# Designing a Minibinder Against ATP Synthase Subunit Delta

The target is ATP synthase subunit delta from Bacteroidaceae.

Target sequence: MNTGVVSRRYAKALLAYVKAAKKEDKVYEEVKTLASYFERVAGLRHAVENPVLDIPAKLKLLREAAGGAGVSQELMRFFGLVLEEKREKFLQFMTWSYIDLYREDKNILIGKLTTAVPSPKLVAYLQKTLSEANNATVELETKVDANLIGGYIVEVAGTRMDASVANQLKRVEQQFIAKNRRII

Starting binder, the first baseline: SREEAQQAAAAAFFDAYEAGAPFGPPGPPPSGEEMMDALEEVMDEVEDLSPEEMRERFLEALRRRRERRQ

Everything below is computed, structures and outcomes alike: each label rests on how a structure prediction model scored the interface, and no assay was run.

## Q6K + Y17W + E34D + A61L

The predicted verdict on Q6K + Y17W + E34D + A61L was reduced binding, so the baseline stayed as it was. Y17, on the binder's first helix, had packed on the target's L81 and E85 and hydrogen-bonded to E84 and E85. Q6 had only grazed A16, while E34 and A61 had no steady contact. The model could not place the new side chains reliably. Tryptophan's extra bulk may have suited this spot poorly, but four swaps came together and none can be singled out.

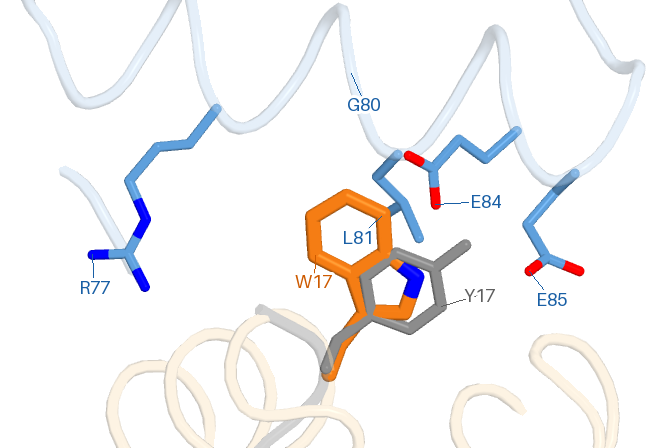
Y17W near the target's L81, E84 and E85, with the old side chain in gray, the new one in orange and the target's residues in blue. Only one of the repeated predictions is pictured each time, with dashes for its possible hydrogen bonds; the text goes by what most predictions agree on, which may be fewer bonds.

## Q7R + Y17E

The variant with Q7R + Y17E was predicted to be strongly destabilizing for binding, and the baseline was kept. Both positions are on helix 1. Q7 had packed on the target's K19 and A20, and Y17 had held its place against L81, E84 and E85. No trustworthy pose came back for either replacement. Charge offers a likely reason: arginine would sit near a lysine, and glutamate near two glutamates. The two effects cannot be separated.

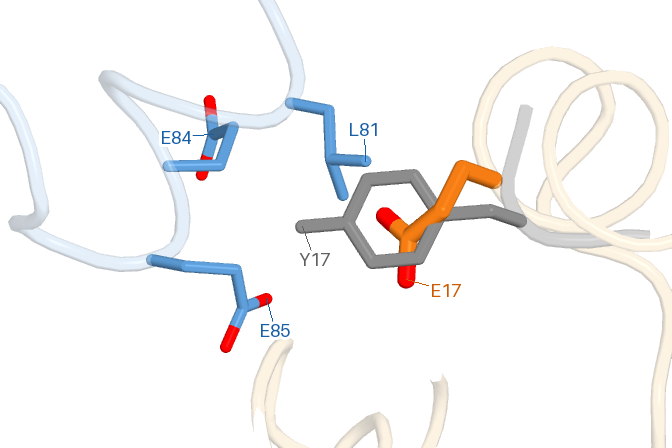
Y17E near the target's L81, E84 and E85.

## A10E + D15F

The binder was altered by A10E + D15F, and its predicted grip on the target was greatly loosened. The baseline did not change. A10 had packed on the target's A16 and Y17, and D15 had lightly touched R77, both from helix 1. The model lost confidence in how the altered binder docks. One swap put a larger, charged side chain where a small one had packed, and the other removed a negative charge near an arginine. Either may have hurt.

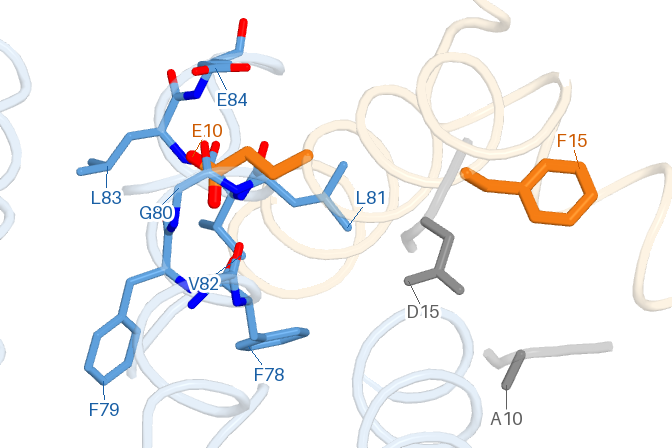
D15F and A10E, laid onto the earlier design's pose, with the target's R77, F78, L81 and E84 among the residues drawn.

## E3M + A10V + F13Y + E18R

The predicted outcome of E3M + A10V + F13Y + E18R was a large loss of binding to the target, and the baseline stood. All four positions lie on helix 1. E3 had sat uncomfortably close to the target's D105, a like charge. A10 had packed on A16 and Y17, F13 on L81, and E18 had formed a salt bridge with R77. The new arrangement could not be modelled with confidence. The plainest suspect is E18R, which would set arginine against arginine, though the other three swaps may have contributed.

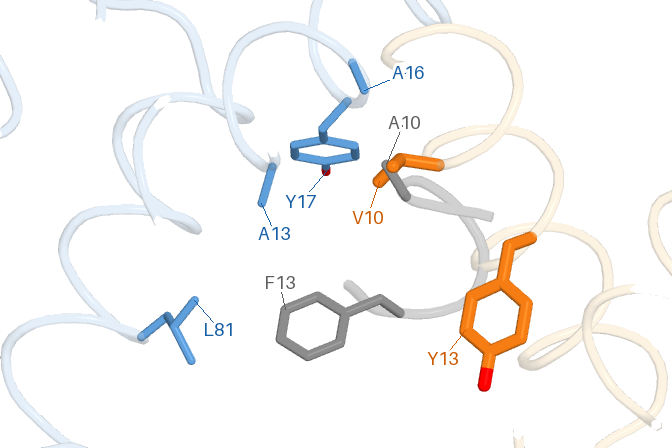
A10V and F13Y, laid onto the earlier design's pose, with the target's A13, A16, Y17 and L81.

## Y17I + E33W + L39F + M43W

A note on Y17I + E33W + L39F + M43W: the group was predicted to weaken affinity for the target severely, and it was not carried forward. Y17 had combined packing with hydrogen bonds to the target's E84 and E85. On helix 2, E33 had bridged R9 and R87 despite lying near the like-charged E85, M43 had packed on K12, and L39 had just brushed A13. None of the replacements received a dependable position. Isoleucine cannot make tyrosine's side-chain hydrogen bonds, and tryptophan cannot replace glutamate's charge, so both losses are plausible causes.

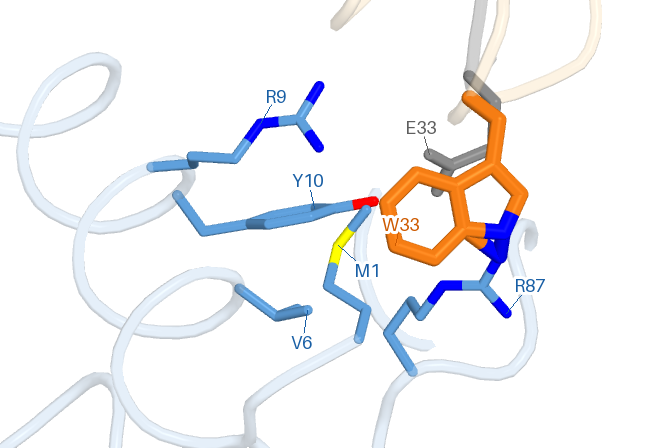
E33W near the target's R9, Y10 and R87.

## Q7E + F14I

The predicted verdict on Q7E + F14I was greatly reduced binding, with the baseline retained. Q7 had packed on the target's K19 and A20. F14, also on helix 1, had reached A13, Y17, F78 and L81. The interface could no longer be predicted with any certainty. Glutamate near K19 looks reasonable on charge alone, so the smaller, non-aromatic isoleucine may be the likelier problem. The pair was never split, so this remains a guess.

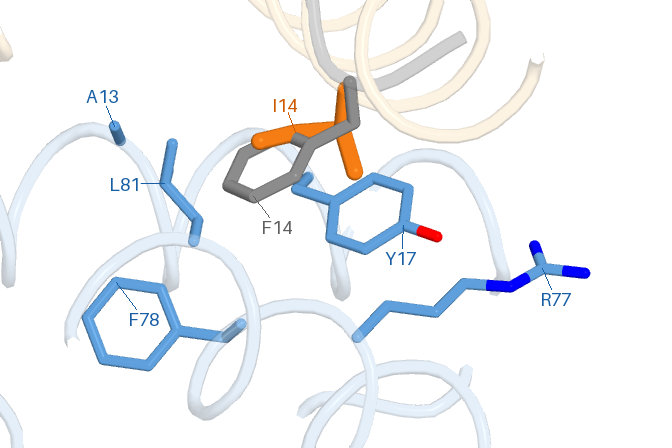
F14I near the target's A13, Y17, R77, F78 and L81.

## A11V + M54S

The variant with A11V + M54S was predicted to be stabilizing for binding, and it became the new baseline. V11, on helix 1, kept the same light contact with the target's Y17 and A20 that alanine had made. Position 54, on helix 3, had no steady contact before or after. Elsewhere, the binder's Y17 exchanged its hydrogen bond to E85 for one to the backbone of G80, L39 now packed on A13, and E33 was no longer crowded by E85. These shifts may have helped, but the contacts do not show which swap caused them.

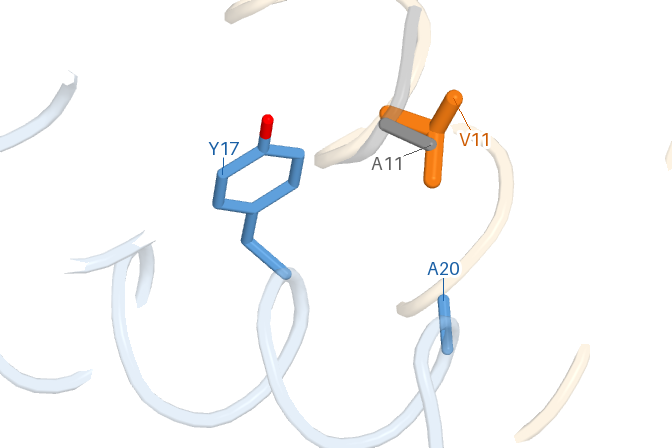
A11V near the target's Y17 and A20.

## D37Y

The binder was altered by D37Y alone, and its predicted grip on the target was loosened. The baseline was kept. D37, on helix 2, had formed a salt bridge with the target's R9. Y37 still packed on that arginine but carried no charge to pair with it, which probably explains the loss. The binder's Y17 also moved its hydrogen bond from the backbone of G80 back to E85.

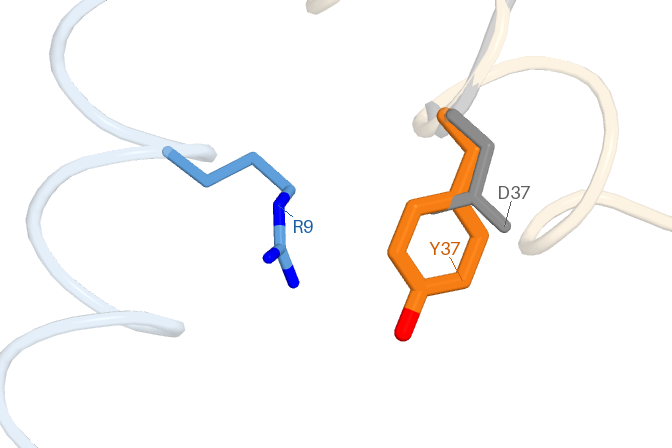
D37Y near the target's R9.

## A10I + V11I + D15E + M43R

The predicted outcome of A10I + V11I + D15E + M43R was a large loss of binding to the target, leaving the baseline in place. A10 had packed on the target's A16 and Y17, V11 had skimmed Y17 and A20, D15 had by now formed a salt bridge with R77, and M43 had packed on K12 from helix 2. The model settled on no credible pose. D15E at least preserved the negative charge. M43R brought a positive charge toward a lysine, and A10I added bulk at a tight contact, so those two are the more natural suspects.

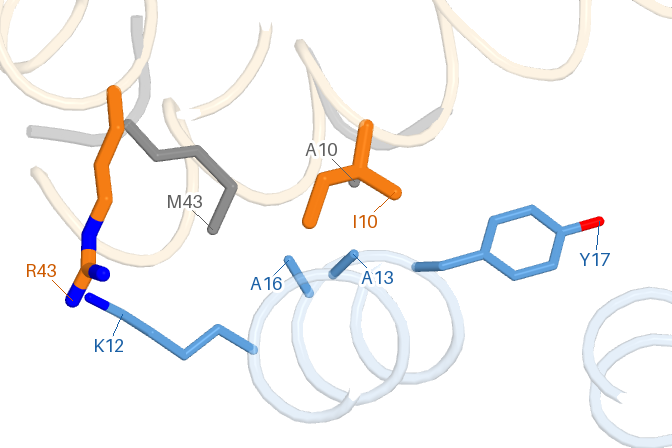
A10I and M43R, laid onto the earlier design's pose, with the target's K12, A13, A16 and Y17.

## E3N + A10Y + F14L + M36Q

A note on E3N + A10Y + F14L + M36Q: the set was predicted to weaken affinity for the target severely, and the baseline held. E3 had gained a salt bridge with the target's K19 while staying near D105. A10 and F14 had packed along helix 1 as before. M36, on helix 2, had packed on R9 and Y10, with its backbone hydrogen-bonded to R9. The docked position became too uncertain to read. Three of these swaps changed the size or polarity of a packing residue, and E3N gave up a charge, so the loss has several possible sources.

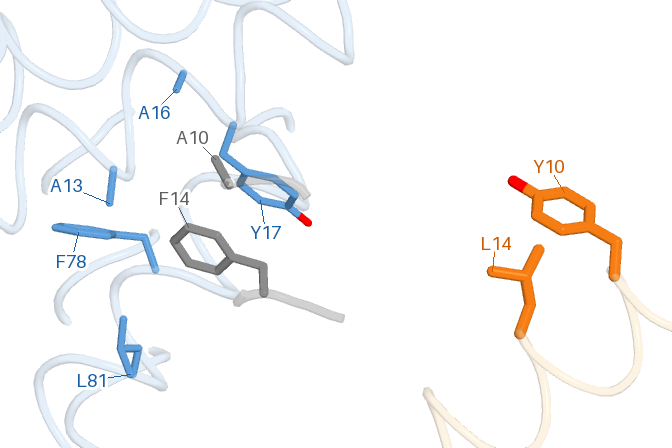
F14L and A10Y, laid onto the earlier design's pose, with the target's A13, A16, Y17, F78 and L81.

## V11I + E33G

The predicted verdict on V11I + E33G was reduced binding, and the baseline was unchanged. Here the contacts could be read. I11 packed more firmly on the target's Y17 and A20, and F13 gained packing on A13, while Q7 lost its packing on A16. G33 merely grazed R9, where E33 had bridged both R9 and R87. Losing that charge probably outweighed the added packing, although the swaps were not tested apart.

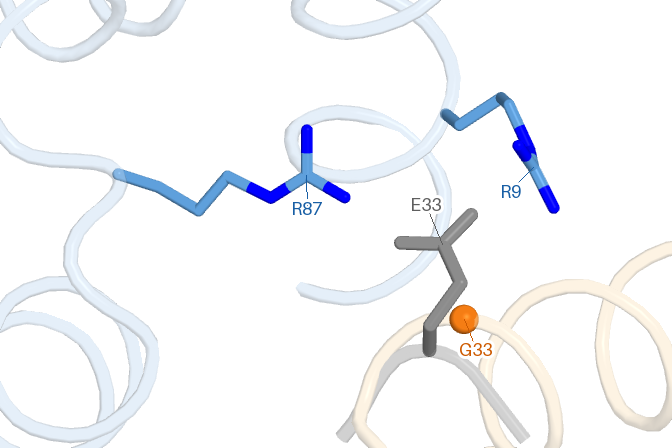
E33G near the target's R9 and R87.

## E18W + M36D

The variant with E18W + M36D was predicted to be strongly destabilizing for binding, so the baseline remained. E18 had packed on the target's R77 and formed a salt bridge with it, and M36 had packed on R9 and Y10. Neither new side chain could be located with confidence. Tryptophan is uncharged and cannot restore the salt bridge, which may account for part of the loss. Aspartate near R9 might seem favorable by charge, but it gives up methionine's greasy surface.

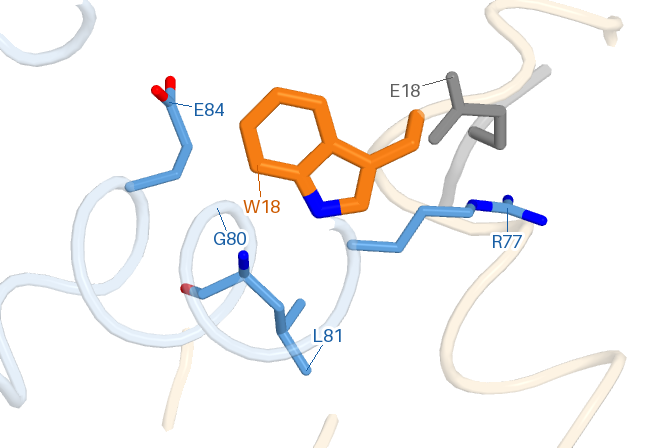
E18W near the target's R77, G80, L81 and E84.

## L59Y

The binder was altered by L59Y alone, and its predicted grip on the target was tightened. This variant became the baseline. Position 59 is on helix 3 and touched nothing on the target before or after. The visible changes were at the binder's Y17, which regained packing on E85 and a hydrogen bond to it, while losing the one to the backbone of G80. How a distant swap produced the gain is not explained by the contacts.

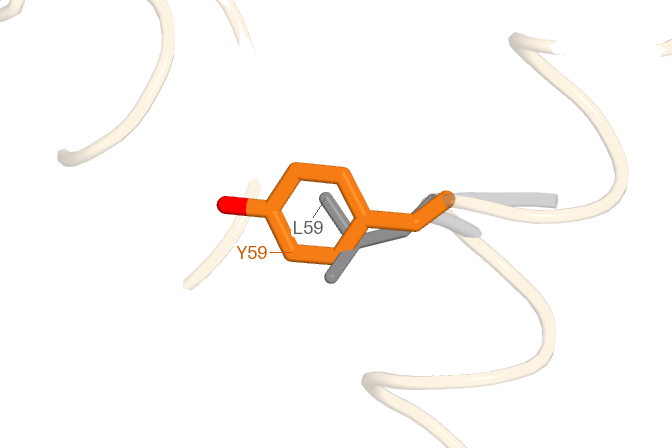
L59Y, with no target residue close enough to be drawn.

## Y17M + G20K + P22R + P30N

The predicted outcome of Y17M + G20K + P22R + P30N was a gain in binding to the target, and the group was carried forward as the new baseline. M17 kept the packing on the target's L81 and E85 but lost tyrosine's hydrogen bond to E85. K20, near the end of helix 1, formed a new salt bridge with that same E85, a plausible compensation. R22 and N30 had no steady contact. Around them, V11 packed on the target's Y17, F14 added L14, and F13 traded L81 for A13. E18 and E40 lost packing on R77 and R9. The four swaps cannot be credited separately.

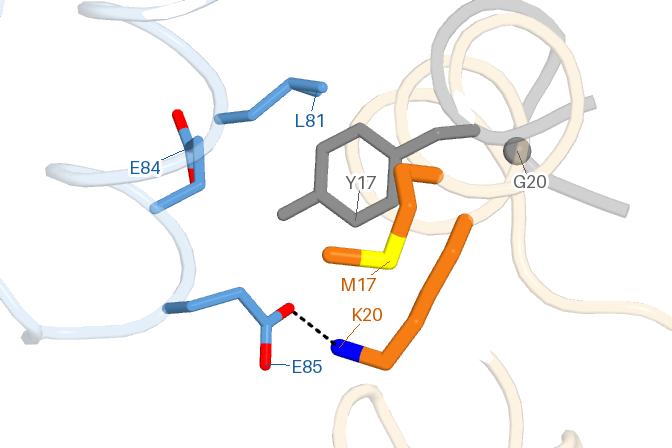
Y17M and G20K near the target's L81, E84 and E85.

## L62Y

A note on L62Y: it was predicted to leave affinity for the target about as it was, so the baseline was not replaced. Position 62, on helix 3, had no steady contact with the target in either form. F13 regained packing on L81 and E40 on R9, yet these changes brought no clear predicted benefit.

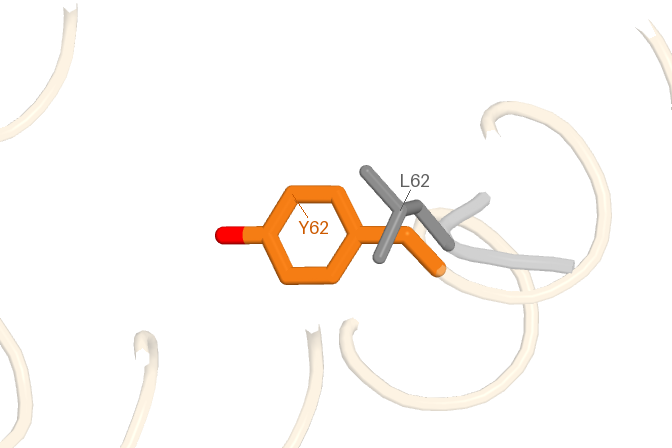
L62Y, with no target residue close enough to be drawn.

## The best design

The overall best was the variant that added Y17M + G20K + P22R + P30N to the earlier A11V + M54S and L59Y. Its binding was predicted to be far better than the starting design's, with a confidently modelled interface.

Final binder: SREEAQQAAAVAFFDAMEAKARFGPPGPPNSGEEMMDALEEVMDEVEDLSPEESRERFYEALRRRRERRQ

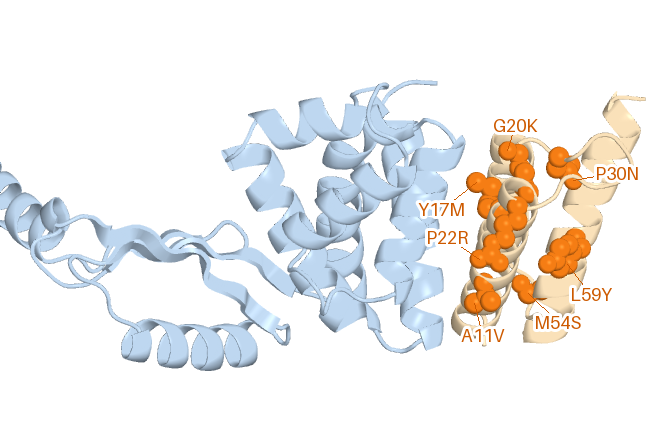
The whole final complex, with the target in pale blue, the binder in pale orange and the side chains that differ from the start as orange spheres.

## What this target wants from a binder

The predictions favor a first helix with a greasy face and charged edges. F14 is its broadest contact, and both smaller, non-aromatic replacements appeared in losing groups. Position 10 favors small alanine: glutamate, valine, isoleucine and tyrosine all lost, though always in company. Position 17 favors a side chain that packs on L81 and E85. Tyrosine and methionine both served, the latter alongside K20, whose positive charge suits E85.

Acids at 15 and 18 suit R77, and those at 37 and 40 suit R9. Only D37 was tested alone, and its loss of charge was predicted to hurt. E33 also looked useful in earlier designs, although it makes no clear contact in the final one. M36 and M43 favor uncharged, flexible packing on R9, Y10 and K12, but their replacements were never isolated.

What to avoid, with the same caution, is positive charge facing R77, K12 or K19, negative charge facing E84 and E85, and bulk at position 10. Finally, L59Y shows that a swap away from the interface can matter in the predictions, even when the contacts do not say why.